Client: The target is a BON domain-containing protein from Sphingomonas: MEILRVPKYPANATVARLMLSQAHSGRVRANLKIEGSMSGLMEDRDHETVAQAEDWAIEGAEQRRASVLIIEDRT

The starting nanobody, numbered sequentially along the chain, is: DVQLQASGGGSVQAGGSLRLSCVASQNVSNLNVAGWYRQVPGSQRERVALIFGENTLYAGSVEGRFTISRDNAKNSIYLQMNNLKPEDSAVYYCRAWRGGSYWGQGTQVTVSS

Here is the predicted structure of the unmutated complex.
Amino acid sequence: MEILRVPKYPANATVARLMLSQAHSGRVRANLKIEGSMSGLMEDRDHETVAQAEDWAIEGAEQRRASVLIIEDRT
Amino acid sequence: DVQLQASGGGSVQAGGSLRLSCVASQNVSNLNVAGWYRQVPGSQRERVALIFGENTLYAGSVEGRFTISRDNAKNSIYLQMNNLKPEDSAVYYCRAWRGGSYWGQGTQVTVSS
């Protein structure tokens, strides 16, 4: 099920999009993509839990000065 | 360096309310990304509420009962906790991000049945 936490935002926003999926051995795969006028950072990492993946994404998004964080949980 | 000071904890009966406050003690002009975490002894800290820009996120166990808010003029974030349950008993910590993350000292919340 796809969950959008921020359904709309300004067209010129720097957007962090976190996609969560199942990884090997019950871990969580997190894909963090930063989109906007600055660049398209994309990074993958496996985490023990959804909460850890979300904390990692919050930090990454803040460091890249995203103004919006969208979380798509497909675990 | 950003220092955060959390307050407002205490003891309350189940069904009661508390409001936590977290003040940045140094001049931090923006708390665009901030949150509240809680920890029960023997467990890891869990995030219960987050502000990211103009948006908020809540743990499922507190959604509809807790409200996070921000007053940038006072360098403060708040957690309004309503309809408290014994399982909400924990040490609550605020956290803010600004090129890294910073934690406040904990404030104890105890909910009696």
């Amino acid at each position: 099920m796809e969950i959008l936490r921020v359904p709309k935002y300004p067209a010129n926003a720097t957007v962090a999009r976190l996609m969560l999926s199942q990884a090997h051995s019950g871990r969580v795969r997190a894909n963090l993509k930063i989109e906007g006028s600055m660049s398209g950072l994309m990074e993958d990492r496996d985490h023990e839990t959804v909460a850890q993946a979300e904390d990692w994404a919050i930090e990454g998004a803040e460091q890249r000065r995203a103004s919006v964080l969208i979380i798509e949980d497909r675990t | 360096d950003v220092q955060l000071q959390a307050s407002g904890g205490g003891s309350v009966q189940a069904g009661g309310s508390l409001r936590l406050s977290c003040v940045a003690s140094q001049n931090v002009s923006n708390l665009n990304v901030a949150g509240w975490y809680r920890q029960v002894p023997g467990s890891q800290r869990e995030r219960v509420a987050l502000i990211f820009g103009e948006n908020t996120l809540y743990a499922g166990s507190v959604e509809g009962r807790f409200t996070i808010s921000r007053d940038n003029a006072k360098n403060s974030i708040y957690l309004q906790m309503n309809n408290l349950k014994p399982e909400d008993s924990a040490v609550y910590y605020c956290r803010a991000w600004r090129g890294g993350s910073y934690w406040g000292q904990g404030t104890q919340v105890t909910v009696s049945s």

Consultant: None of these binders has been made or tested, so every structure and binding effect here is a prediction.

Client: What happens to binding when the nanobody carries V33I, L50V and L57I?

Consultant: Predicted binding deteriorates, so the starting design remains the incumbent. In CDR1, I33 adds contact with target I58, and in CDR2, I57 settles against target L69 and I71. But the shorter V50 only grazes target I58, and framework R47 loses both that residue and its salt bridge to target D55. Those losses may outweigh the gains.

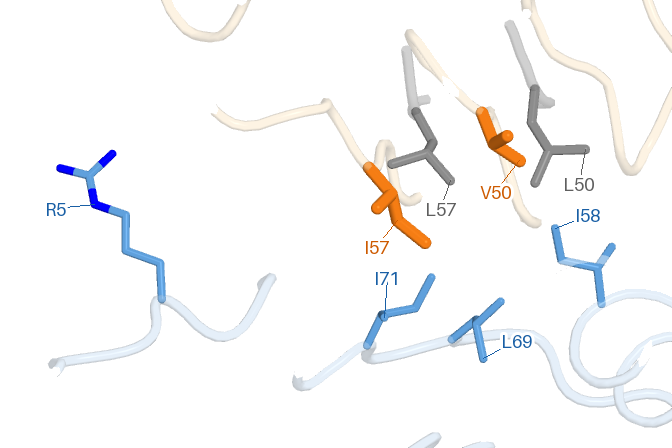
L57I and L50V near target R5, I58, L69 and I71, with old side chains gray, new ones orange and target residues blue. Here and below, any dashes link polar atoms that lie close in one sampled model; the description keeps to bonds found in a majority of the models.

Client: Claim: the F52M, G99Y variant binds better than the incumbent. Agree or disagree?

Consultant: Disagree; it is predicted to bind worse. The CDR2 ring of F52 lies against target I58, A61 and the stretch from A66 to L69, whereas flexible M52 finds no lasting partner. In CDR3, Y99 touches target R65 but gives up glycine's backbone hydrogen bond to target E62. The pose shifts, plausibly because both anchors go.

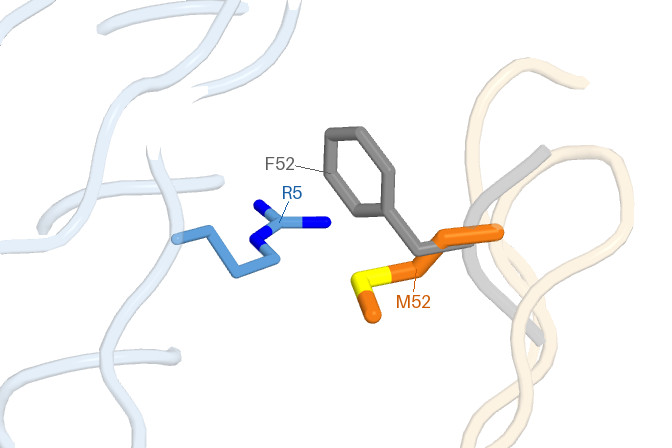
F52M near target R5, with the old binder overlaid on the new pose.

Client: Assess whether F52S, L57Q and W97N damage binding.

Consultant: They do; modelled binding suffers, and no reliable pose emerges. Small or polar side chains replace F52, the peripheral L57 and CDR3's W97, which covers target I58, E59 and E62. Shedding so much nonpolar surface at once is a likely cause.

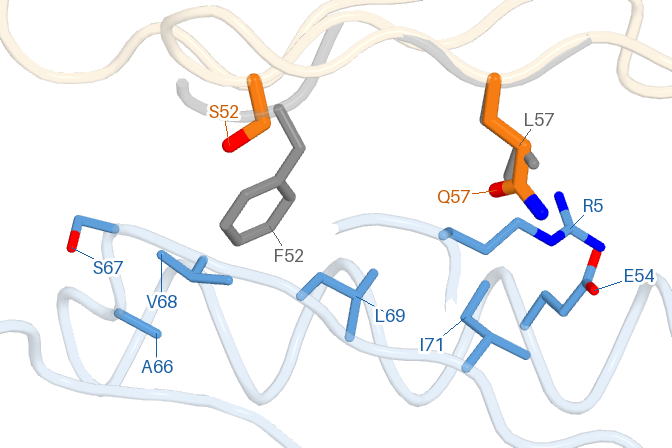
F52S and L57Q overlaid on the earlier pose, near target R5, E54, A66 to L69 and I71.

Client: Do R95Q, R98H and G99F hurt binding?

Consultant: Yes, severely in the prediction, which leaves the binder's position uncertain. Neutral glutamine cannot reproduce the salt bridge from R95 in CDR3 to target D55. R98 only brushes target E62, but G99 bonds to it through the backbone, an arrangement a bulky ring may disturb.

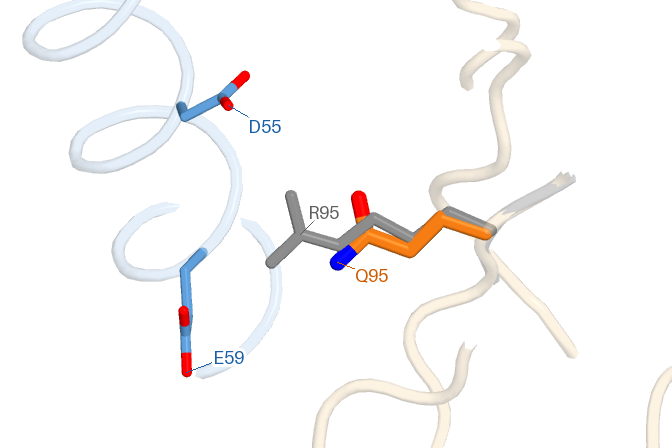
R95Q overlaid on the earlier pose, beside target D55 and E59.

Client: If we swap in F52E, N55Y and G99F, does the binder hold on any differently?

Consultant: Yes, its predicted hold is far weaker, with no trustworthy pose. Glutamate brings a charge to the largely nonpolar patch under F52, and G99 is replaced again. Binder N55 in CDR2 has no stable contact to lose, so tyrosine's part is unclear.

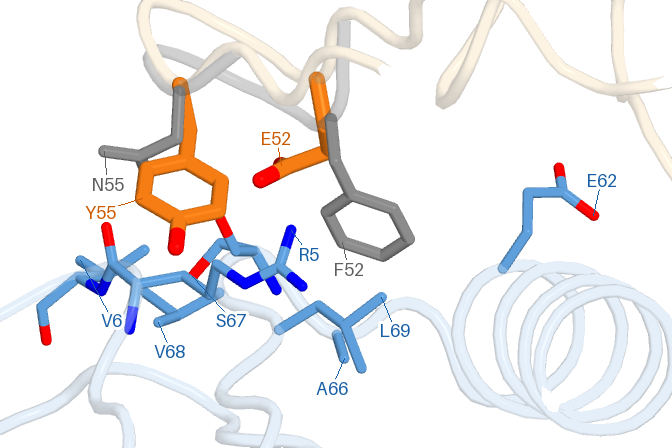
F52E and N55Y overlaid on the earlier pose, near target R5, V6, E62 and A66 to L69.

Client: What happens to binding with F52R and G100L?

Consultant: It probably deteriorates sharply, and the complex has no well-defined arrangement. A positive charge may suit the patch under F52 no better than a negative one. Leucine could also crowd CDR3 where G100 skims target E59 and E62.

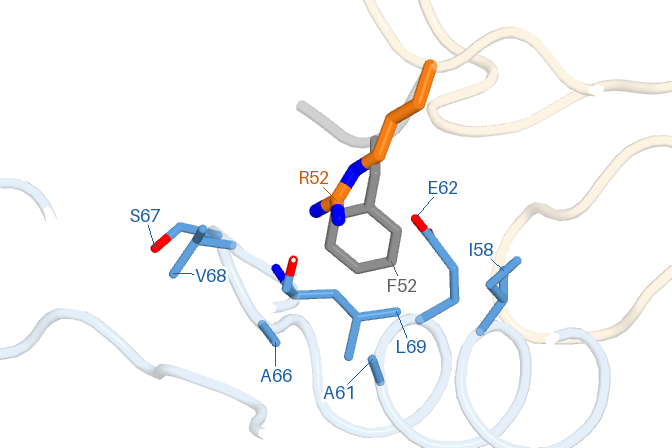
F52R with target I58, A61, E62 and A66 to L69.

Client: Claim: L50M, F52W and N55D make a better binder. Agree or disagree?

Consultant: Disagree; computed binding is far worse, without a dependable pose. Methionine and tryptophan keep hydrophobic character where L50 and F52 meet target I58, but their shapes may not fit. D55 on the binder also adds negative charge facing an acidic target surface. The effects cannot be separated.

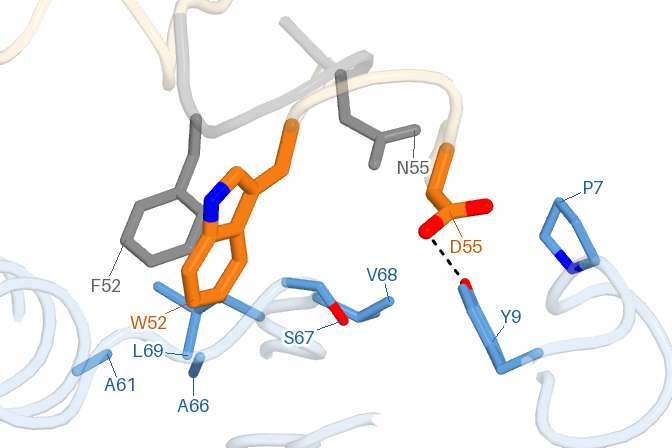
F52W and N55D with target P7, Y9, A61 and A66 to L69.

Client: Assess whether L50A and F52S damage binding.

Consultant: They do; predicted binding suffers greatly, and no convincing placement appears. Both original side chains rest against target I58, so shortening them together probably leaves too little to cover it.

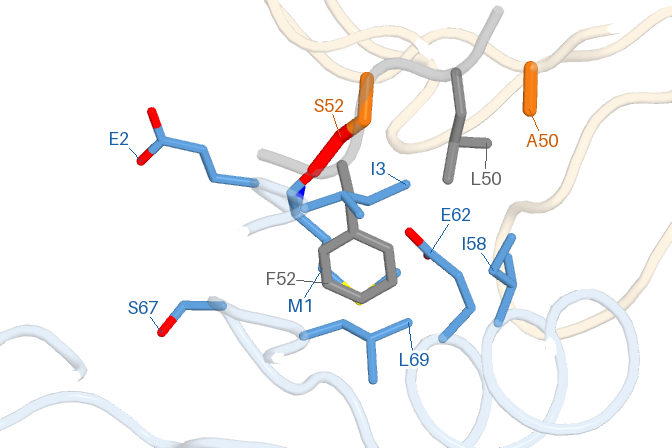
F52S and L50A with target M1, E2, I3, I58, E62, S67 and L69.

Client: Do L57I and W97F hurt binding?

Consultant: No, they are predicted to help, and this variant becomes the incumbent. F97 covers target I58, E59 and E62 with a smaller ring than tryptophan's. I57 nestles against target L69 and I71, improving on leucine's glancing contact. Binder N55 gains a hydrogen bond to the backbone of target L69, and framework Q44 gains one to target T49, although Y37 and R47 lose their bonds to target D55. L57I also features in the losing first round, so it is no guarantee of improvement.

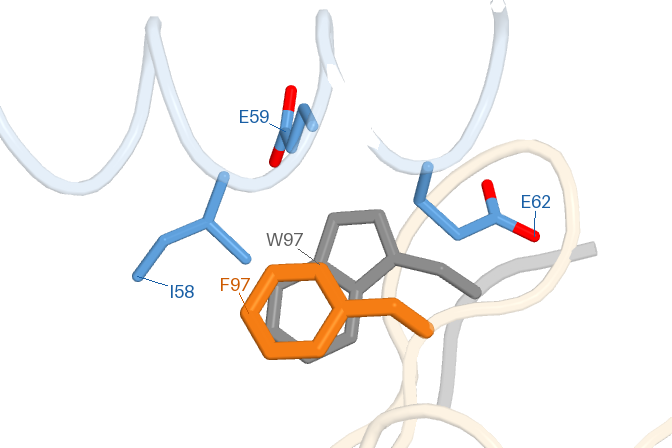
W97F against target I58, E59 and E62.

Client: If we swap in I57R and F97Y, does the binder hold on any differently?

Consultant: Yes, it loses hold in the prediction. R57 trades nonpolar contact with target L69 and I71 for salt bridges to target E2 and E54, while Y97 keeps phenylalanine's partners. The pose shifts, F52 leaves target I58, and Q44 loses its hydrogen bond. The new charge pairs apparently fail to compensate.

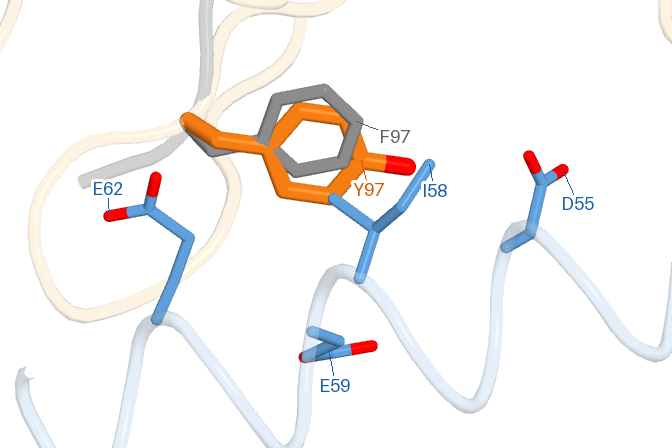
F97Y beside target D55, I58, E59 and E62.

Client: What happens to binding with N55H and F97W?

Consultant: It probably deteriorates a great deal, with no credible pose. In the incumbent, N55 touches target P7 and V68 and bonds to the backbone of target L69, which histidine's ring may not manage. Tryptophan already supports a pose in the starting design, making N55H the likelier cause, though it is not isolated.

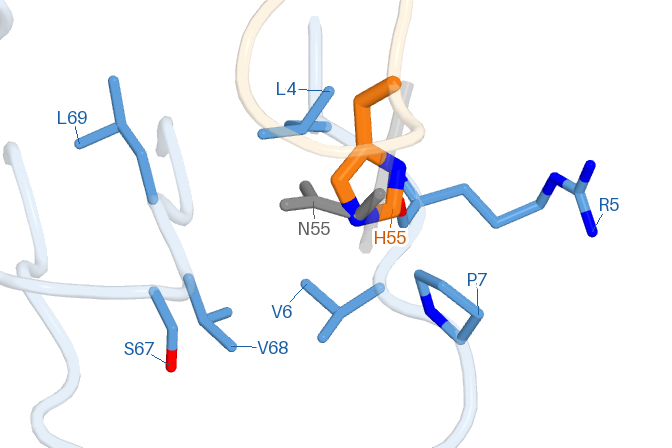
N55H near target L4 to P7 and S67 to L69.

Client: Claim: V33P, G53K and F97L beat the incumbent. Agree or disagree?

Consultant: Disagree; modelled binding is worse. P33 adds contact with target I58, and K53 in CDR2 bonds to the backbone of target A66. However, L97 merely skirts the helix that phenylalanine covers, and the hydrogen bonds from G99 and Q44 disappear. That suggests a flat ring suits position 97 better than a branched chain.

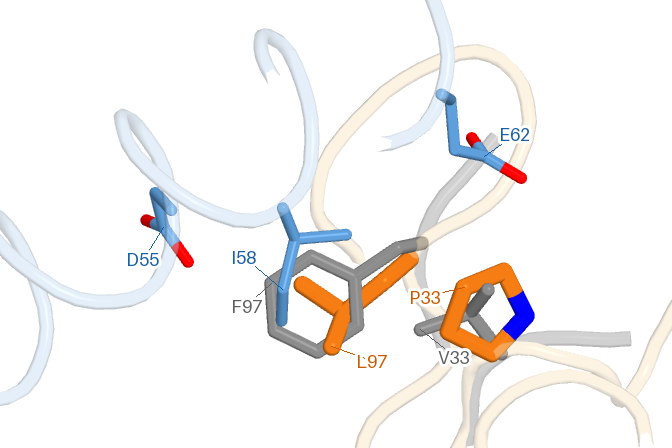
F97L and V33P near target D55, I58 and E62, with the old binder overlaid on the new pose.

Client: Assess whether L31I, F52S and I57K damage binding.

Consultant: They don't; predicted binding improves, giving a new incumbent. The pose shifts toward the start of the target's chain. S52 abandons phenylalanine's patch and touches target I3, V33 meets target I3 and I58, and N32 bonds to the backbone of target M1. K57 leaves target L69 and I71 for a salt bridge with target E54, despite the like charge of target R5 nearby. Position 31 in CDR1 makes no steady contact either way. Since F52S loses in earlier combinations, serine seems to work only with suitable partners, perhaps K57 and F97.

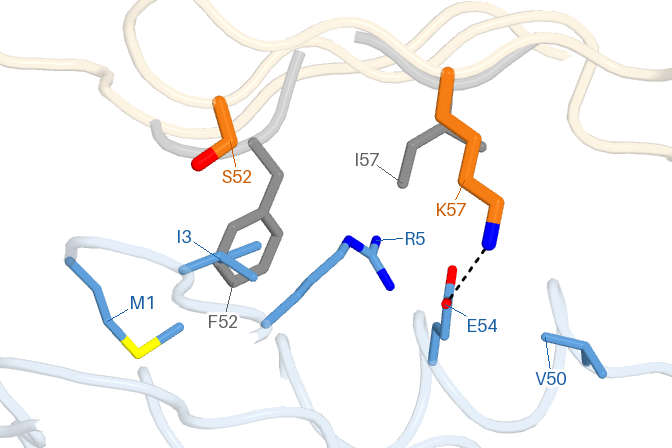
F52S and I57K near target M1, I3, R5, V50 and E54, with the old binder overlaid on the new pose.

Client: Do G99L and G100A hurt binding?

Consultant: Yes, badly in the prediction, and the pose becomes unreliable. G99 still bonds to target E62 in the incumbent, with G100 just reaching target E59, E62 and Q63. Glycine allows close approach and unusual backbone angles, both of which this loop may need.

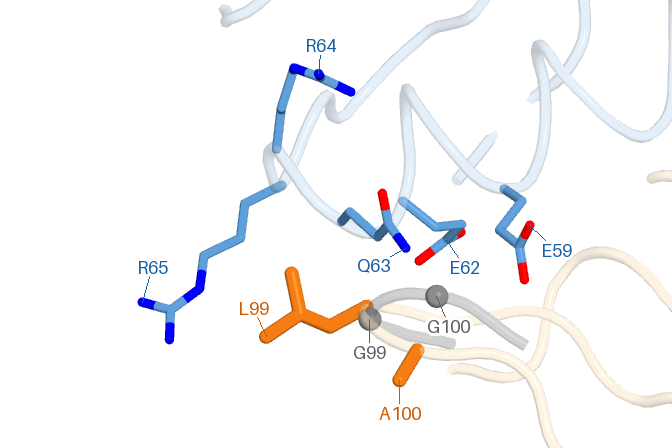
G99L and G100A overlaid on the earlier pose, near target E59 and E62 to R65.

Client: If we swap in F97G and G99P, does the binder hold on any differently?

Consultant: Yes, its expected hold is far weaker, with no settled pose. Glycine removes the ring lying across target D55, I58 and E59. Proline restricts the loop and lacks a backbone NH, so it probably cannot keep the bond to target E62.

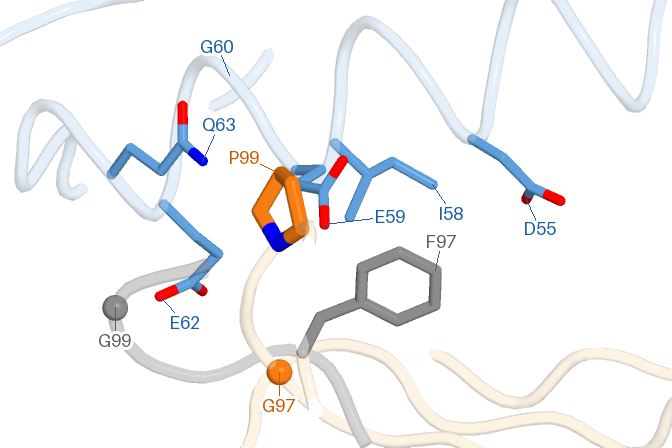
F97G and G99P overlaid on the earlier pose, near target D55, I58 to G60, E62 and Q63.

Client: What happens to binding with S52E, G99Y and S101N?

Consultant: It probably deteriorates steeply, and the binder docks differently. E52 moves from target I3 to I71, and Y99 bonds to the backbone of target S67 instead of to target E62. In CDR3, N101 keeps serine's hydrogen bond to target E59 and adds one to target E62. These contacts alone don't explain so large a drop.

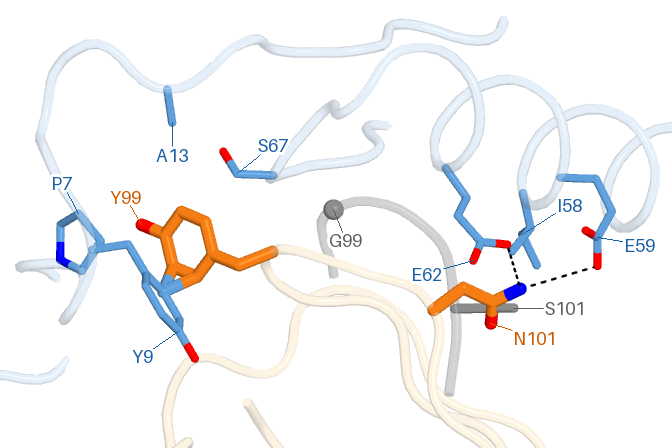
G99Y and S101N near target P7, Y9, A13, I58, E59, E62 and S67, with the old binder overlaid on the new pose.

Client: Claim: S52R, F97R and R98E make a better binder. Agree or disagree?

Consultant: Disagree; predicted binding is far worse, and no pose is secure. Arginines replace the small residue beside target I3 and the ring over target I58, both nonpolar partners. E98 may also repel target E62. An acidic helix does not necessarily welcome arginine everywhere.

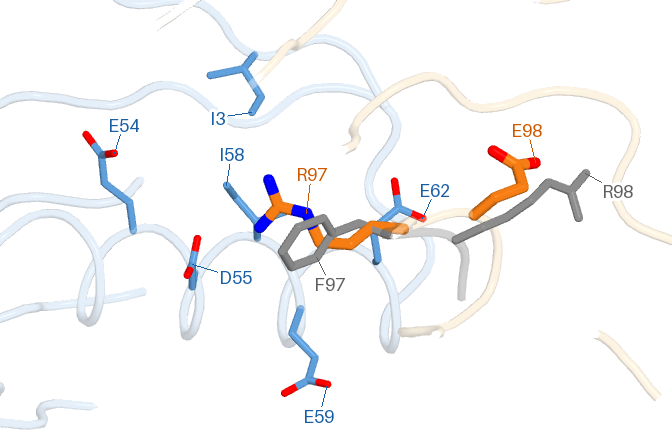
F97R and R98E overlaid on the earlier pose, near target I3, E54, D55, I58, E59 and E62.

Client: Assess whether L50I and F97N damage binding.

Consultant: They do; computed binding suffers heavily, and the placement is uncertain. L50 has only marginal contact with target I58 in the incumbent, so suspicion falls mainly on small, polar asparagine, which is unlikely to cover the helix as F97 does.

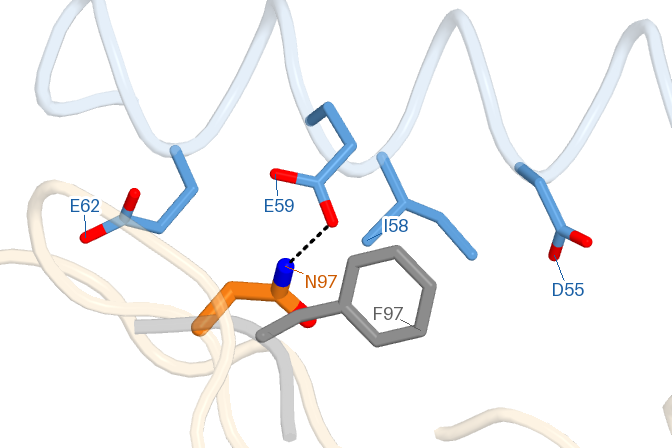
F97N beside target D55, I58, E59 and E62.

Client: Do S52F, K57L and F97W hurt binding?

Consultant: Yes, they are predicted to hurt. They restore the starting sequence apart from I31, and the pose shifts. F52 regains target A61 and A66 to L69, L57 meets target L69 and I71, and W97 touches target I58 and E62. Gone are the contacts with target M1 and I3 and the lysine's salt bridge, which together seem more valuable.

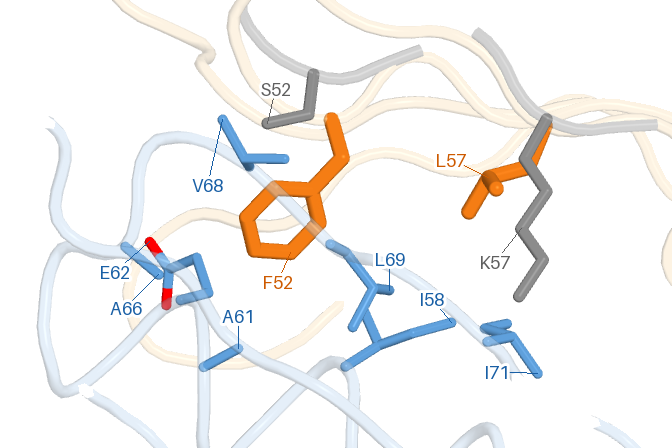
S52F and K57L near target I58, A61, E62, A66, V68, L69 and I71, with the old binder overlaid on the new pose.

Client: Which design comes out best overall?

Consultant: The round 13 variant, carrying L31I, F52S, L57K and W97F relative to the start. It is predicted to bind far better than the starting design, with moderate confidence in its interface. Its sequence is: DVQLQASGGGSVQAGGSLRLSCVASQNVSNINVAGWYRQVPGSQRERVALISGENTKYAGSVEGRFTISRDNAKNSIYLQMNNLKPEDSAVYYCRAFRGGSYWGQGTQVTVSS

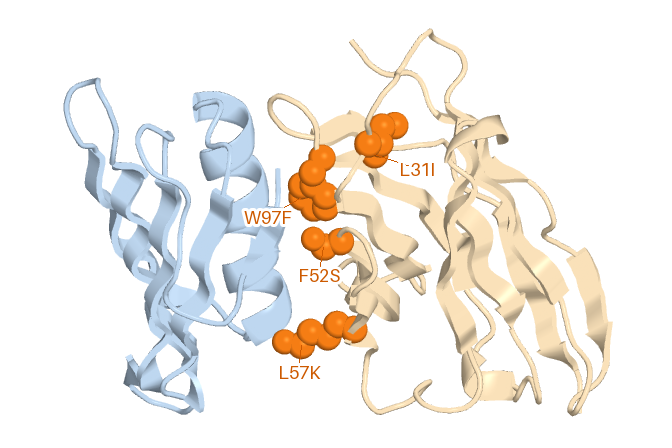
The final complex, with the target pale blue, the binder pale orange and side chains that differ from the start as orange spheres.

Client: What does this target want from a binder?

Consultant: The predictions favor an acidic helix met by well-placed positive charges: binder R47 with target E54 and D55, K57 with E54, and R95 with D55 and E59. Polar side chains add hydrogen bonds, from Y37 to target D55, Q44 to target Q52 and S101 to target E59. Target I58 calls for nonpolar cover, supplied by V33 and a compact aromatic ring at 97. A small S52, in this combination, joins V33 against target I3, while N32 bonds to the backbone of target M1.

They also favor keeping glycine at 99 for its backbone bond to target E62, and at 100. Avoid replacing those glycines, losing the ring at 97, neutralizing R95 or putting a charge at 52. Every variant doing so fares worse, but each carries other mutations too, so these lessons remain inferences.